The target is a bacterial polymerase beta nucleotidyltransferase domain-containing protein.

Target sequence: MTDLNKLIEELNSELKKLYPDYNGVYFHGSRLKEKAQDDSDYDLVFIFNREIDWRFEEEIWRIVYNYDLKYNIIIDARIYSTTKIKSPLTPFKESVLSKSKYYAA

Starting minibinder sequence: QAEEEGEGEEEEELEEKEELRSMIFFLRRIAFYSEKVEKYADSDDPDDQAYYMEYLEDLMRYMRDFEEFLEELAQ

Predicted starting complex, target first:
Amino acid sequence: MTDLNKLIEELNSELKKLYPDYNGVYFHGSRLKEKAQDDSDYDLVFIFNREIDWRFEEEIWRIVYNYDLKYNIIIDARIYSTTKIKSPLTPFKESVLSKSKYYAA
Amino acid sequence: QAEEEGEGEEEEELEEKEELRSMIFFLRRIAFYSEKVEKYADSDDPDDQAYYMEYLEDLMRYMRDFEEFLEELAQ
């Protein structure tokens, strides 16, 4: 059984040490809501105050993957900038912003 | 055997490992979002349609970025 709060605390601490512009993470998706019927991914949306390109996404993915291995889980990691999570706003982003648990770093 | 410091070989191996890791990154992201698109494509639920559109856009973006990555490797 995975301790979600411990997992997120470890992720926030590591990411903040490595990236001073890291803001935090939204926990979103079926495990939070009514659709927890299968072995769904842990949907995590990470927020940084910088432009996001694929090279940066790969860096974050490599860090997050260590937690996949440590906790024997699948993390669906999405990375947005502080501006891109809000603009352009989509129904998915509205759901993240309004229906997720947010864990500030 | 004691003379095998491998400076040039170590640098070449590092570059090959980084290229392979980036290749795997793209393949995994594309595969992941392809599965998400397929999962939500048959749903009549409006909330699922919002996820479908976002996942489809993510898939297309990673495919474009992957194309750019492959073009860089071919140079």
């Amino acid at each position: 059984m995975t301790d979600l709060n411990k997992l997120i605390e470890e992720l926030n601490s590591e990411l903040k040490k490595l990236y001073p512009d890291y803001n935090g993470v939204y926990f979103h998706g079926s495990r939070l809501k009514e659709k927890a019927q299968d072995d769904s991914d842990y949907d995590l949306v990470f927020i940084f105050n910088r432009e996001i390109d694929w090279r940066f996404e790969e860096e974050i993915w490599r860090i997050v993957y260590n937690y996949d291995l440590k906790y024997n889980i699948i993390i669906d990691a999405r990375i947005y900038s502080t501006t891109k999570i809000k603009s352009p706003l989509t129904p998915f982003k509205e759901s993240v912003l309004s229906k997720s648990k947010y864990y500030a770093a | 055997q004691a003379e095998e410091e491998g400076e040039g070989e170590e640098e070449e191996e590092l570059e090959e490992k980084e290229e392979l890791r980036s290749m795997i990154f793209f393949l995994r992201r594309i595969a992941f979002y392809s599965e998400k698109v397929e999962k939500y494509a048959d749903s009549d639920d409006p909330d699922d349609q919002a996820y479908y559109m976002e996942y489809l856009e993510d898939l297309m973006r990673y495919m474009r970025d992957f194309e750019e990555f492959l073009e860089e490797l071919a140079q």

All structures here, and all judgments of whether binding rises, falls or holds steady, are computed rather than measured.

In the computational model, do the binder edits Arg21Gln, Arg28Phe and Asp47Glu together tighten or loosen the complex with the target?

Prediction: They tighten it, and this candidate becomes the incumbent, the design on which further edits are made. In the binder's first helix, Arg21 sits against the target's Arg62, positive beside positive. Neutral Gln21 offers a hydrogen bond instead, although the binder's Glu18 loses its salt bridge to that arginine. Phe28 takes over Arg28's contact with the target's Trp61, and in the second helix Glu47 forms a new salt bridge to the target's Lys33. Any of these edits could contribute to the gain.

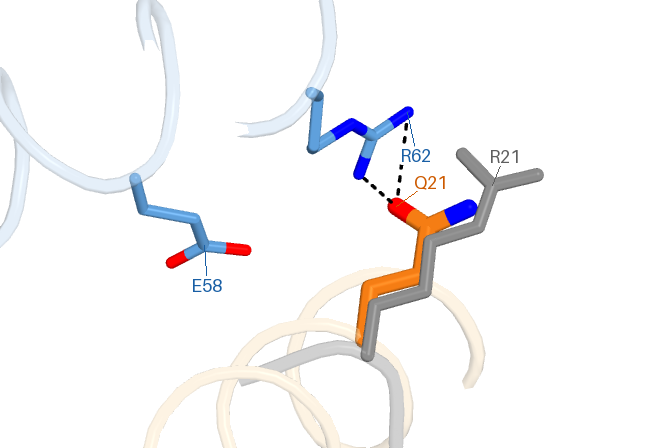
Arg21Gln, with the old side chain in gray, the new one in orange and the target's Glu58 and Arg62 in blue. These views use one predicted model apiece and draw its polar contacts as dashes; the text counts only contacts that most of the models share.

Might the Phe32Tyr candidate be expected to bind the target more poorly?

Prediction: No; binding should be similar, and the incumbent stays. The binder's Phe32, in the first helix, rests against the target's Asp76. Tyrosine keeps that contact and adds a hydrogen bond to the target's Asp41, while the binder's Tyr33 gains one to Asp76. Such bonds may only repay the cost of taking polar groups out of water.

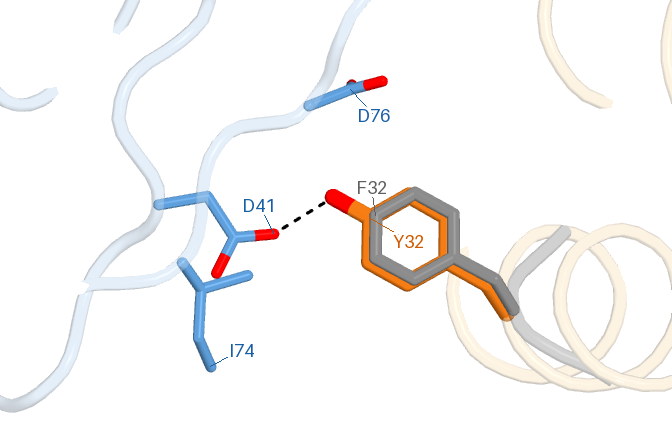
Phe32Tyr beside the target's Asp41, Ile74 and Asp76.

How, does Ser22Lys change binding to the target?

Prediction: It severely erodes modelled binding, so Ser22 stays. This small first-helix residue lies against the target's Trp54 and hydrogen-bonds to its Glu58. Lysine keeps only the tryptophan contact, and other contacts shift, with the binder's Phe28 leaving the target's Trp61. A positive charge near glutamate looks attractive, but the long side chain probably fits poorly here.

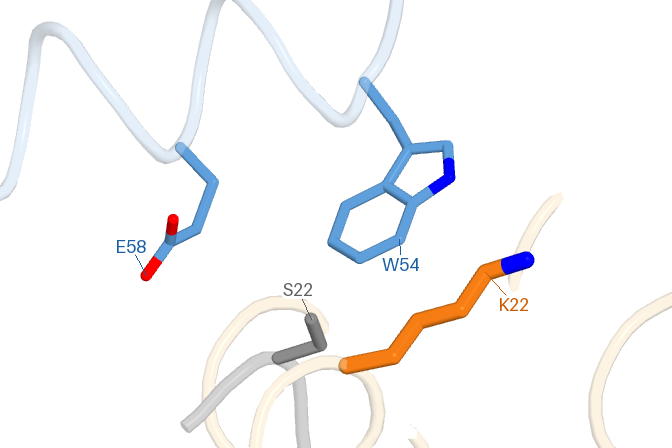
Ser22Lys with the target's Trp54 and Glu58.

Would one anticipate the Arg61Leu candidate to bind less well than the incumbent?

Prediction: No, comparable binding is anticipated, and the edit is not kept. Arg61, in the binder's second helix, forms a salt bridge with the target's Glu57, whereas leucine finds no lasting partner. That bridge apparently contributes little.

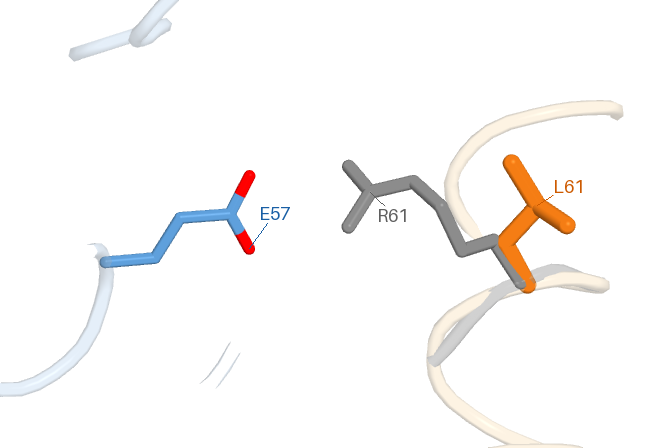
Arg61Leu and the target's Glu57.

Is Tyr55Glu expected to enhance or reduce affinity?

Prediction: It is expected to reduce affinity, so the incumbent stands. Tyr55, in the binder's second helix, touches the target's Asp76 and Arg78 and hydrogen-bonds to the aspartate. Glutamate makes a salt bridge with Arg78 but brings a negative charge close to Asp76. Repulsion and loss of the ring plausibly outweigh both that bridge and a new one from the binder's Lys36 to Asp76.

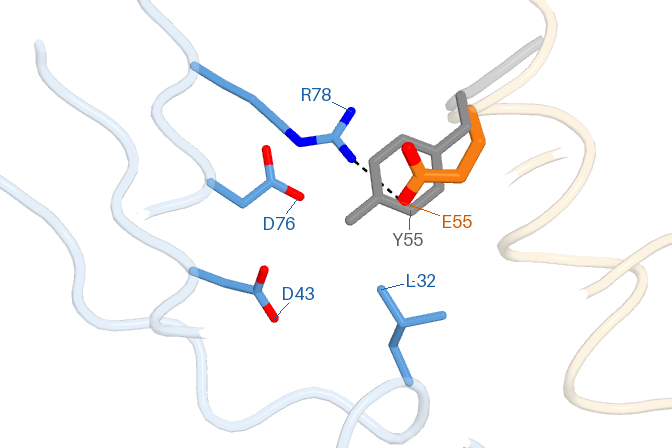
Tyr55Glu among the target's Leu32, Asp43, Asp76 and Arg78.

In the model, does Arg29Leu tighten or loosen the complex?

Prediction: Neither; the modelled complex is about as tight, and the incumbent remains. Arg29, in the binder's first helix, leans on the target's Trp61 and hydrogen-bonds to the backbone of its Ala77. Leucine retains only the tryptophan contact. The binder's Phe32 now reaches Trp61, but its Phe25 leaves the target's Trp54 and Glu57, so gains and losses may cancel.

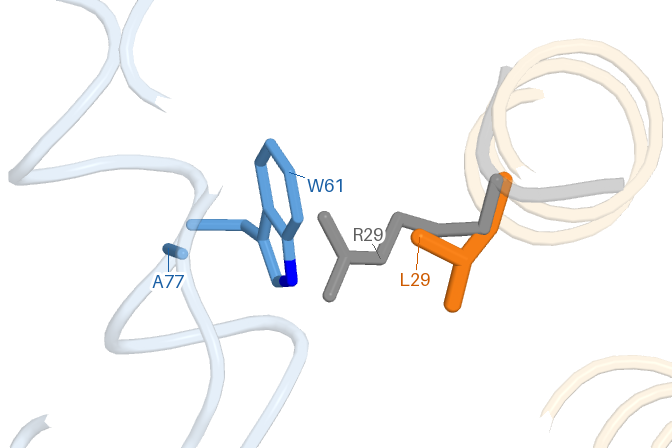
Arg29Leu near the target's Trp61 and Ala77.

Might Gln21Leu be expected to make binding poorer?

Prediction: No; binding should be much the same, and the binder keeps Gln21. Leucine gives up the hydrogen bond to the target's Arg62 and only grazes that residue and Glu58, which suggests the bond is dispensable.

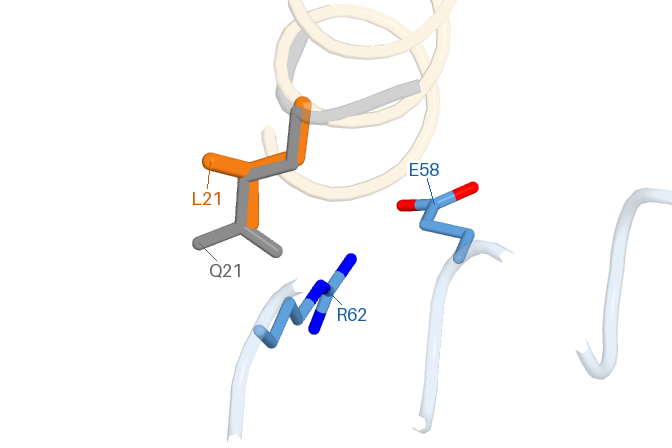
Gln21Leu with the target's Glu58 and Arg62.

Put briefly, what does Arg29Met do to binding?

Prediction: It boosts computed binding, giving a new incumbent. Like leucine, methionine keeps the contact with the target's Trp61 and drops the bond to its Ala77. The binder's Phe32 again reaches Trp61, and its Glu47 gains links to the target's Ser95 and Lys99, although its Tyr55 leaves the target's Arg78. This time the binder's Phe25 loses nothing. A flexible, unbranched side chain may settle beside the tryptophan more easily than leucine does.

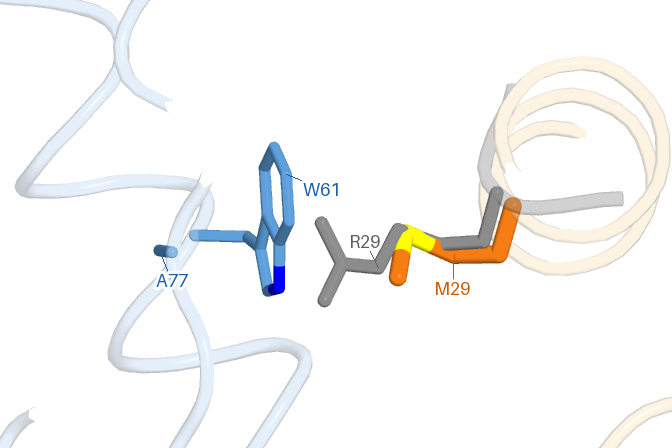
Arg29Met near the target's Trp61 and Ala77.

Would one anticipate a candidate combining Ser22Gly, Tyr51Arg and Phe69Tyr to bind less well than the incumbent?

Prediction: Yes, weaker binding is anticipated, and none of the edits is kept. Gly22 loses serine's hydrogen bond to the target's Glu58 and hardly reaches its Trp54. In the binder's second helix, Arg51 stays against the target's Phe92 but trades tyrosine's contacts with the target's His28 for a salt bridge to its Asp43. Tyr69 meets Trp54 as phenylalanine does, while the binder's Asp65 loses touch with that ring. The decline cannot be assigned to any one edit.

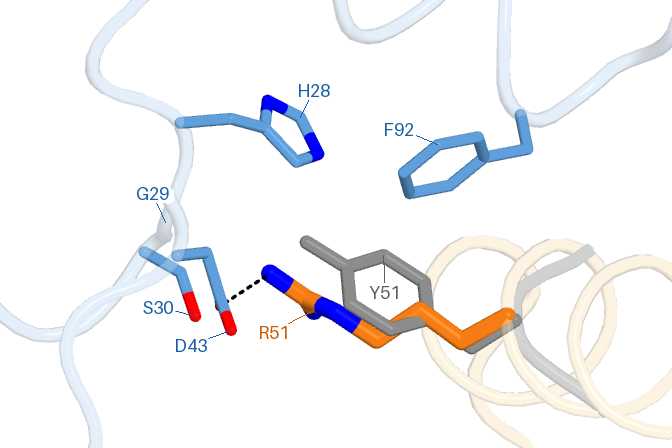
Tyr51Arg among the target's His28, Asp43 and Phe92.

Are Met29Trp, Glu54Asp and Glu72Tyr together expected to enhance or reduce affinity?

Prediction: They are expected to reduce it greatly, so the incumbent stays. The bulkier Trp29 still contacts the target's Trp61, but the binder's Phe32 no longer does. In the binder's second helix, shortening Glu54 to aspartate removes hydrogen bonds to the target's Tyr80 and Thr90, and Tyr72 cannot replace glutamate's salt bridge to the target's Arg55. Crowding, lost reach and lost charge could each play a part.

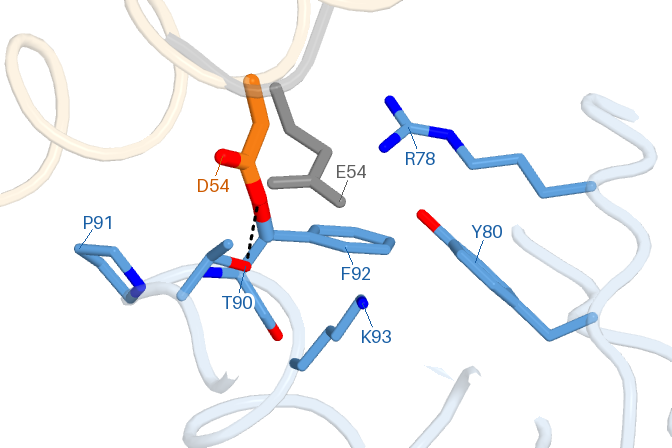
Glu54Asp with the target's Arg78, Tyr80, Thr90 and Phe92.

Does Lys36Glu tighten or loosen the modelled complex?

Prediction: It loosens the complex, so Lys36 is retained. From the binder's first helix, lysine forms salt bridges with the target's Asp41 and Asp76. Glutamate makes no stable contact, as one would expect of an acid facing an acidic patch. The binder's Met29 and Phe32 also come away from the target's Trp61, which may add to the cost.

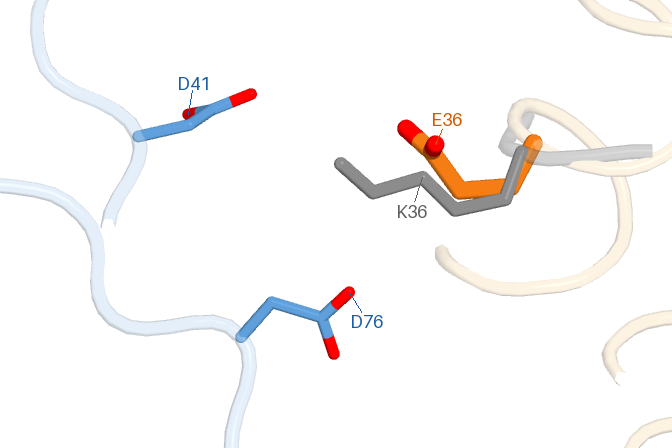
Lys36Glu and the target's Asp41 and Asp76.

Might the Asp58Trp candidate be expected to bind more poorly?

Prediction: No; binding should be similar, and Asp58 stays in the binder's second helix. Its salt bridge to the target's Arg78 gives way to a large ring that lies against the target's Glu57, Arg78 and Tyr80 and hydrogen-bonds to the last. Meanwhile the binder's Glu54 lets go of the target's Thr90 and pairs with Arg78. The exchange appears roughly even.

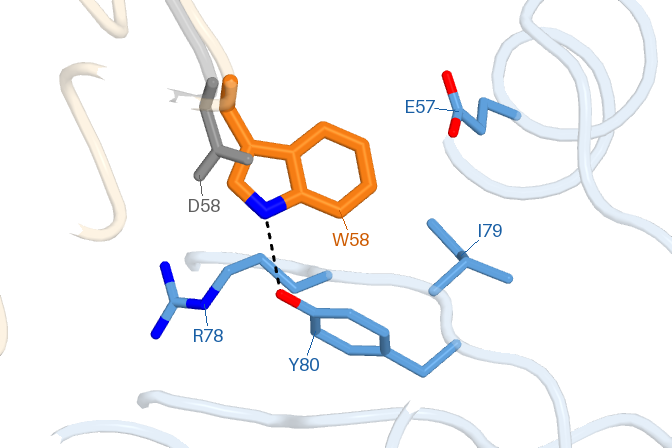
Asp58Trp beside the target's Glu57, Arg78 and Tyr80.

In short, how do Gln21Ala and Glu47Arg together change binding?

Prediction: They leave modelled binding about as it is, and neither is adopted. Ala21 lacks the hydrogen bond to the target's Arg62. Arg47 forfeits salt bridges to the target's Lys33 and Lys99 and a hydrogen bond to its Ser95, and puts a positive charge near Lys33. These contacts would suggest a loss, so they do not explain the result.

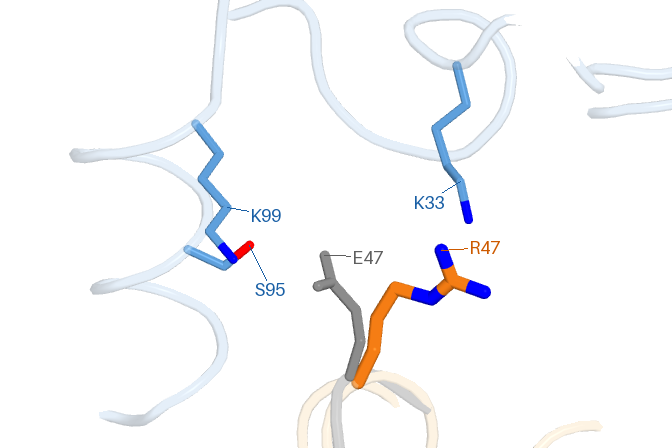
Glu47Arg with the target's Lys33, Ser95 and Lys99.

Would one anticipate weaker binding than the incumbent's from Phe25Met with Asp65Glu?

Prediction: Yes, much weaker binding is anticipated, and both edits are dropped. Phe25, in the binder's first helix, spans the target's Trp54, Glu58 and Trp61, whereas methionine reaches only Glu58. In the second helix, Glu65 keeps aspartate's contact with Trp54. The missing ring is the likelier cause, though this candidate does not separate the edits.

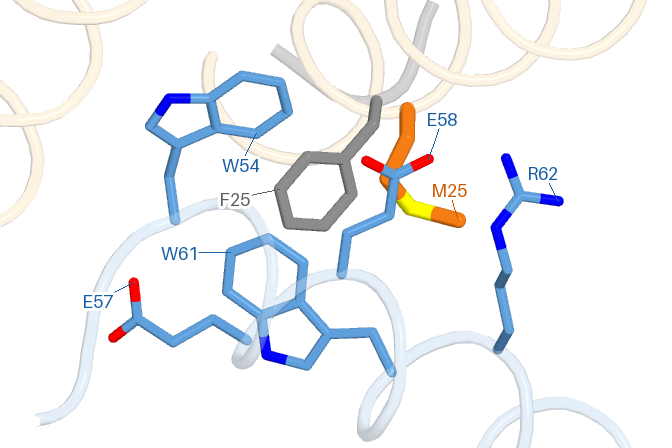
Phe25Met among the target's Trp54, Glu57, Glu58 and Trp61.

Is Glu47Asp expected to be affinity-enhancing or affinity-reducing?

Prediction: It is expected to be neither, and the binder keeps Glu47. Returning to aspartate preserves the salt bridges to the target's Lys33 and Lys99 and loses the hydrogen bond to its Ser95. Glutamate's extra length seems unimportant here.

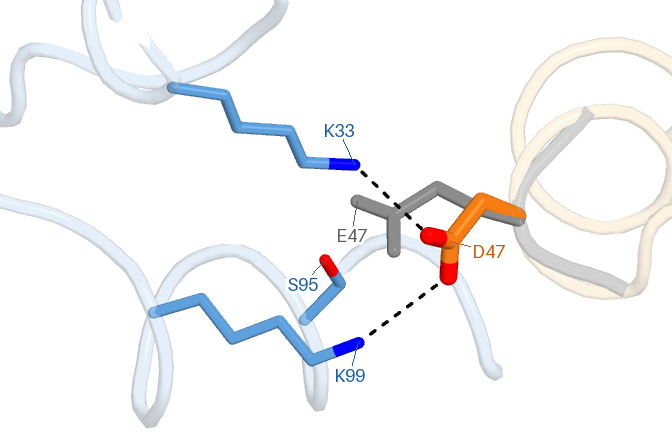
Glu47Asp with the target's Lys33, Ser95 and Lys99.

In the model, do Phe25Met, Tyr51Glu and Asp65Glu together tighten or loosen the complex?

Prediction: They loosen it greatly, and the incumbent holds. Met25 again misses the target's Trp54 and Trp61. Glu51 exchanges tyrosine's contacts with the target's His28 for a salt bridge to its Arg78, and Glu65 now lies near the like-charged Glu57 of the target. Phe25Met and Asp65Glu already fare badly as a pair, so Tyr51Glu brings no rescue, and its own effect is unclear.

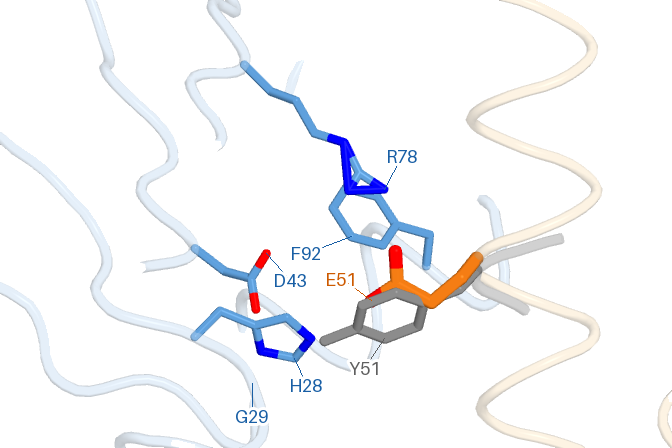
Tyr51Glu among the target's His28, Asp43, Arg78 and Phe92.

Might the Phe25Arg candidate be expected to bind the target more poorly?

Prediction: Yes, far poorer binding is expected, so Phe25 stays. Arginine still touches the target's Glu58 and Trp61 but loses its Trp54, and the binder's Phe28 and Phe32 both leave Trp61. As a lone edit, this gives the clearest sign that Phe25 matters, probably because its flat, nonpolar ring suits the tryptophans and supports the neighboring contacts.

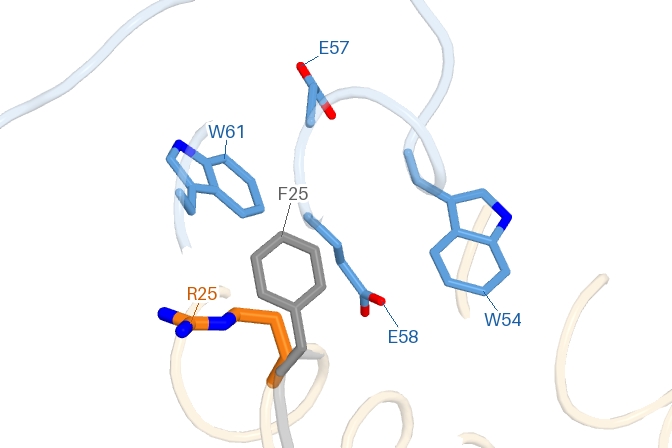
Phe25Arg among the target's Trp54, Glu57, Glu58 and Trp61.

How, briefly, do Tyr33Asn and Tyr55Phe together change binding?

Prediction: They boost computed binding, and the candidate becomes the incumbent. In the binder's first helix, Tyr33 only brushes the target's Ala77, whereas Asn33 hydrogen-bonds to its Arg78. Lacking tyrosine's hydroxyl, Phe55 gives up the bond to the target's Asp76 and lies against its Arg78 and Phe92 instead. The binder's Phe32 shifts from the target's Trp61 to its Ile74, and the binder's Lys36 adds a salt bridge to the target's Asp43. A better fit around Arg78 may explain the gain, but neither edit can be credited alone.

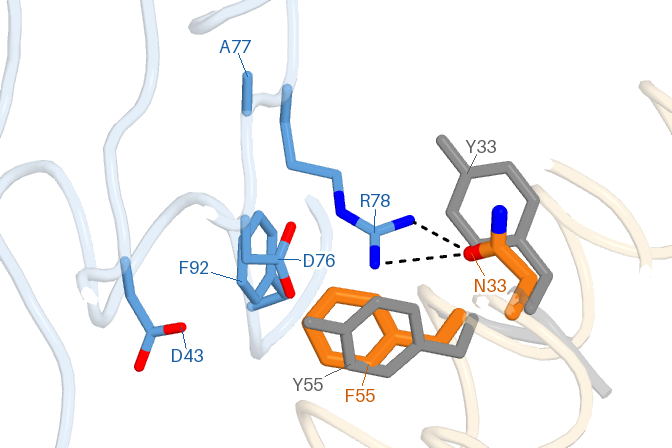
Tyr55Phe and Tyr33Asn with the target's Asp43, Asp76, Ala77, Arg78 and Phe92.

Which design comes out best overall?

Prediction: This last incumbent, which is expected to bind far better than the starting design and has a confidently modelled interface. It carries Arg21Gln, Arg28Phe, Arg29Met, Tyr33Asn, Asp47Glu and Tyr55Phe.

Final sequence: QAEEEGEGEEEEELEEKEELQSMIFFLFMIAFNSEKVEKYADSDDPEDQAYYMEFLEDLMRYMRDFEEFLEELAQ

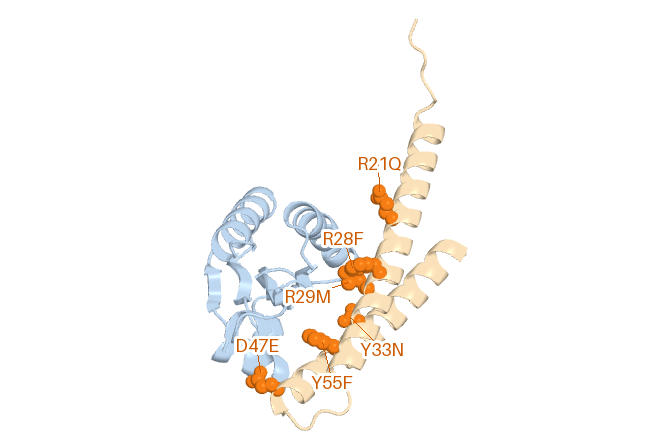
The whole final complex, with the target in pale blue, the binder in pale orange and the side chains that differ from the start as orange spheres.

What does this target want from a binder?

The predictions favor a first helix that covers the target's Trp54 and Trp61 with nonpolar side chains: above all phenylalanine at binder position 25, with flexible methionine at 29. The binder's Phe26 and Phe28 share this surface, though neither is tested alone. Also favored are a small hydrogen-bonding serine at 22 and a positive charge at 36, facing the target's Asp41, Asp43 and Asp76.

Around the target's Arg78 and Phe92, the predictions favor the binder's Phe55 together with Asn33. Keeping the binder's Tyr51 against the target's His28, and its Glu54 within reach of the target's Tyr80 and Thr90, also looks prudent, though that evidence comes from combined edits. Binder positions 21, 47, 58 and 61 tolerate quite different side chains, so a visible salt bridge or hydrogen bond need not be an important one.

The predictions argue against replacing the ring at binder position 25, putting a long lysine at 22, or placing an acid at 36 or 55 near the target's Asp76.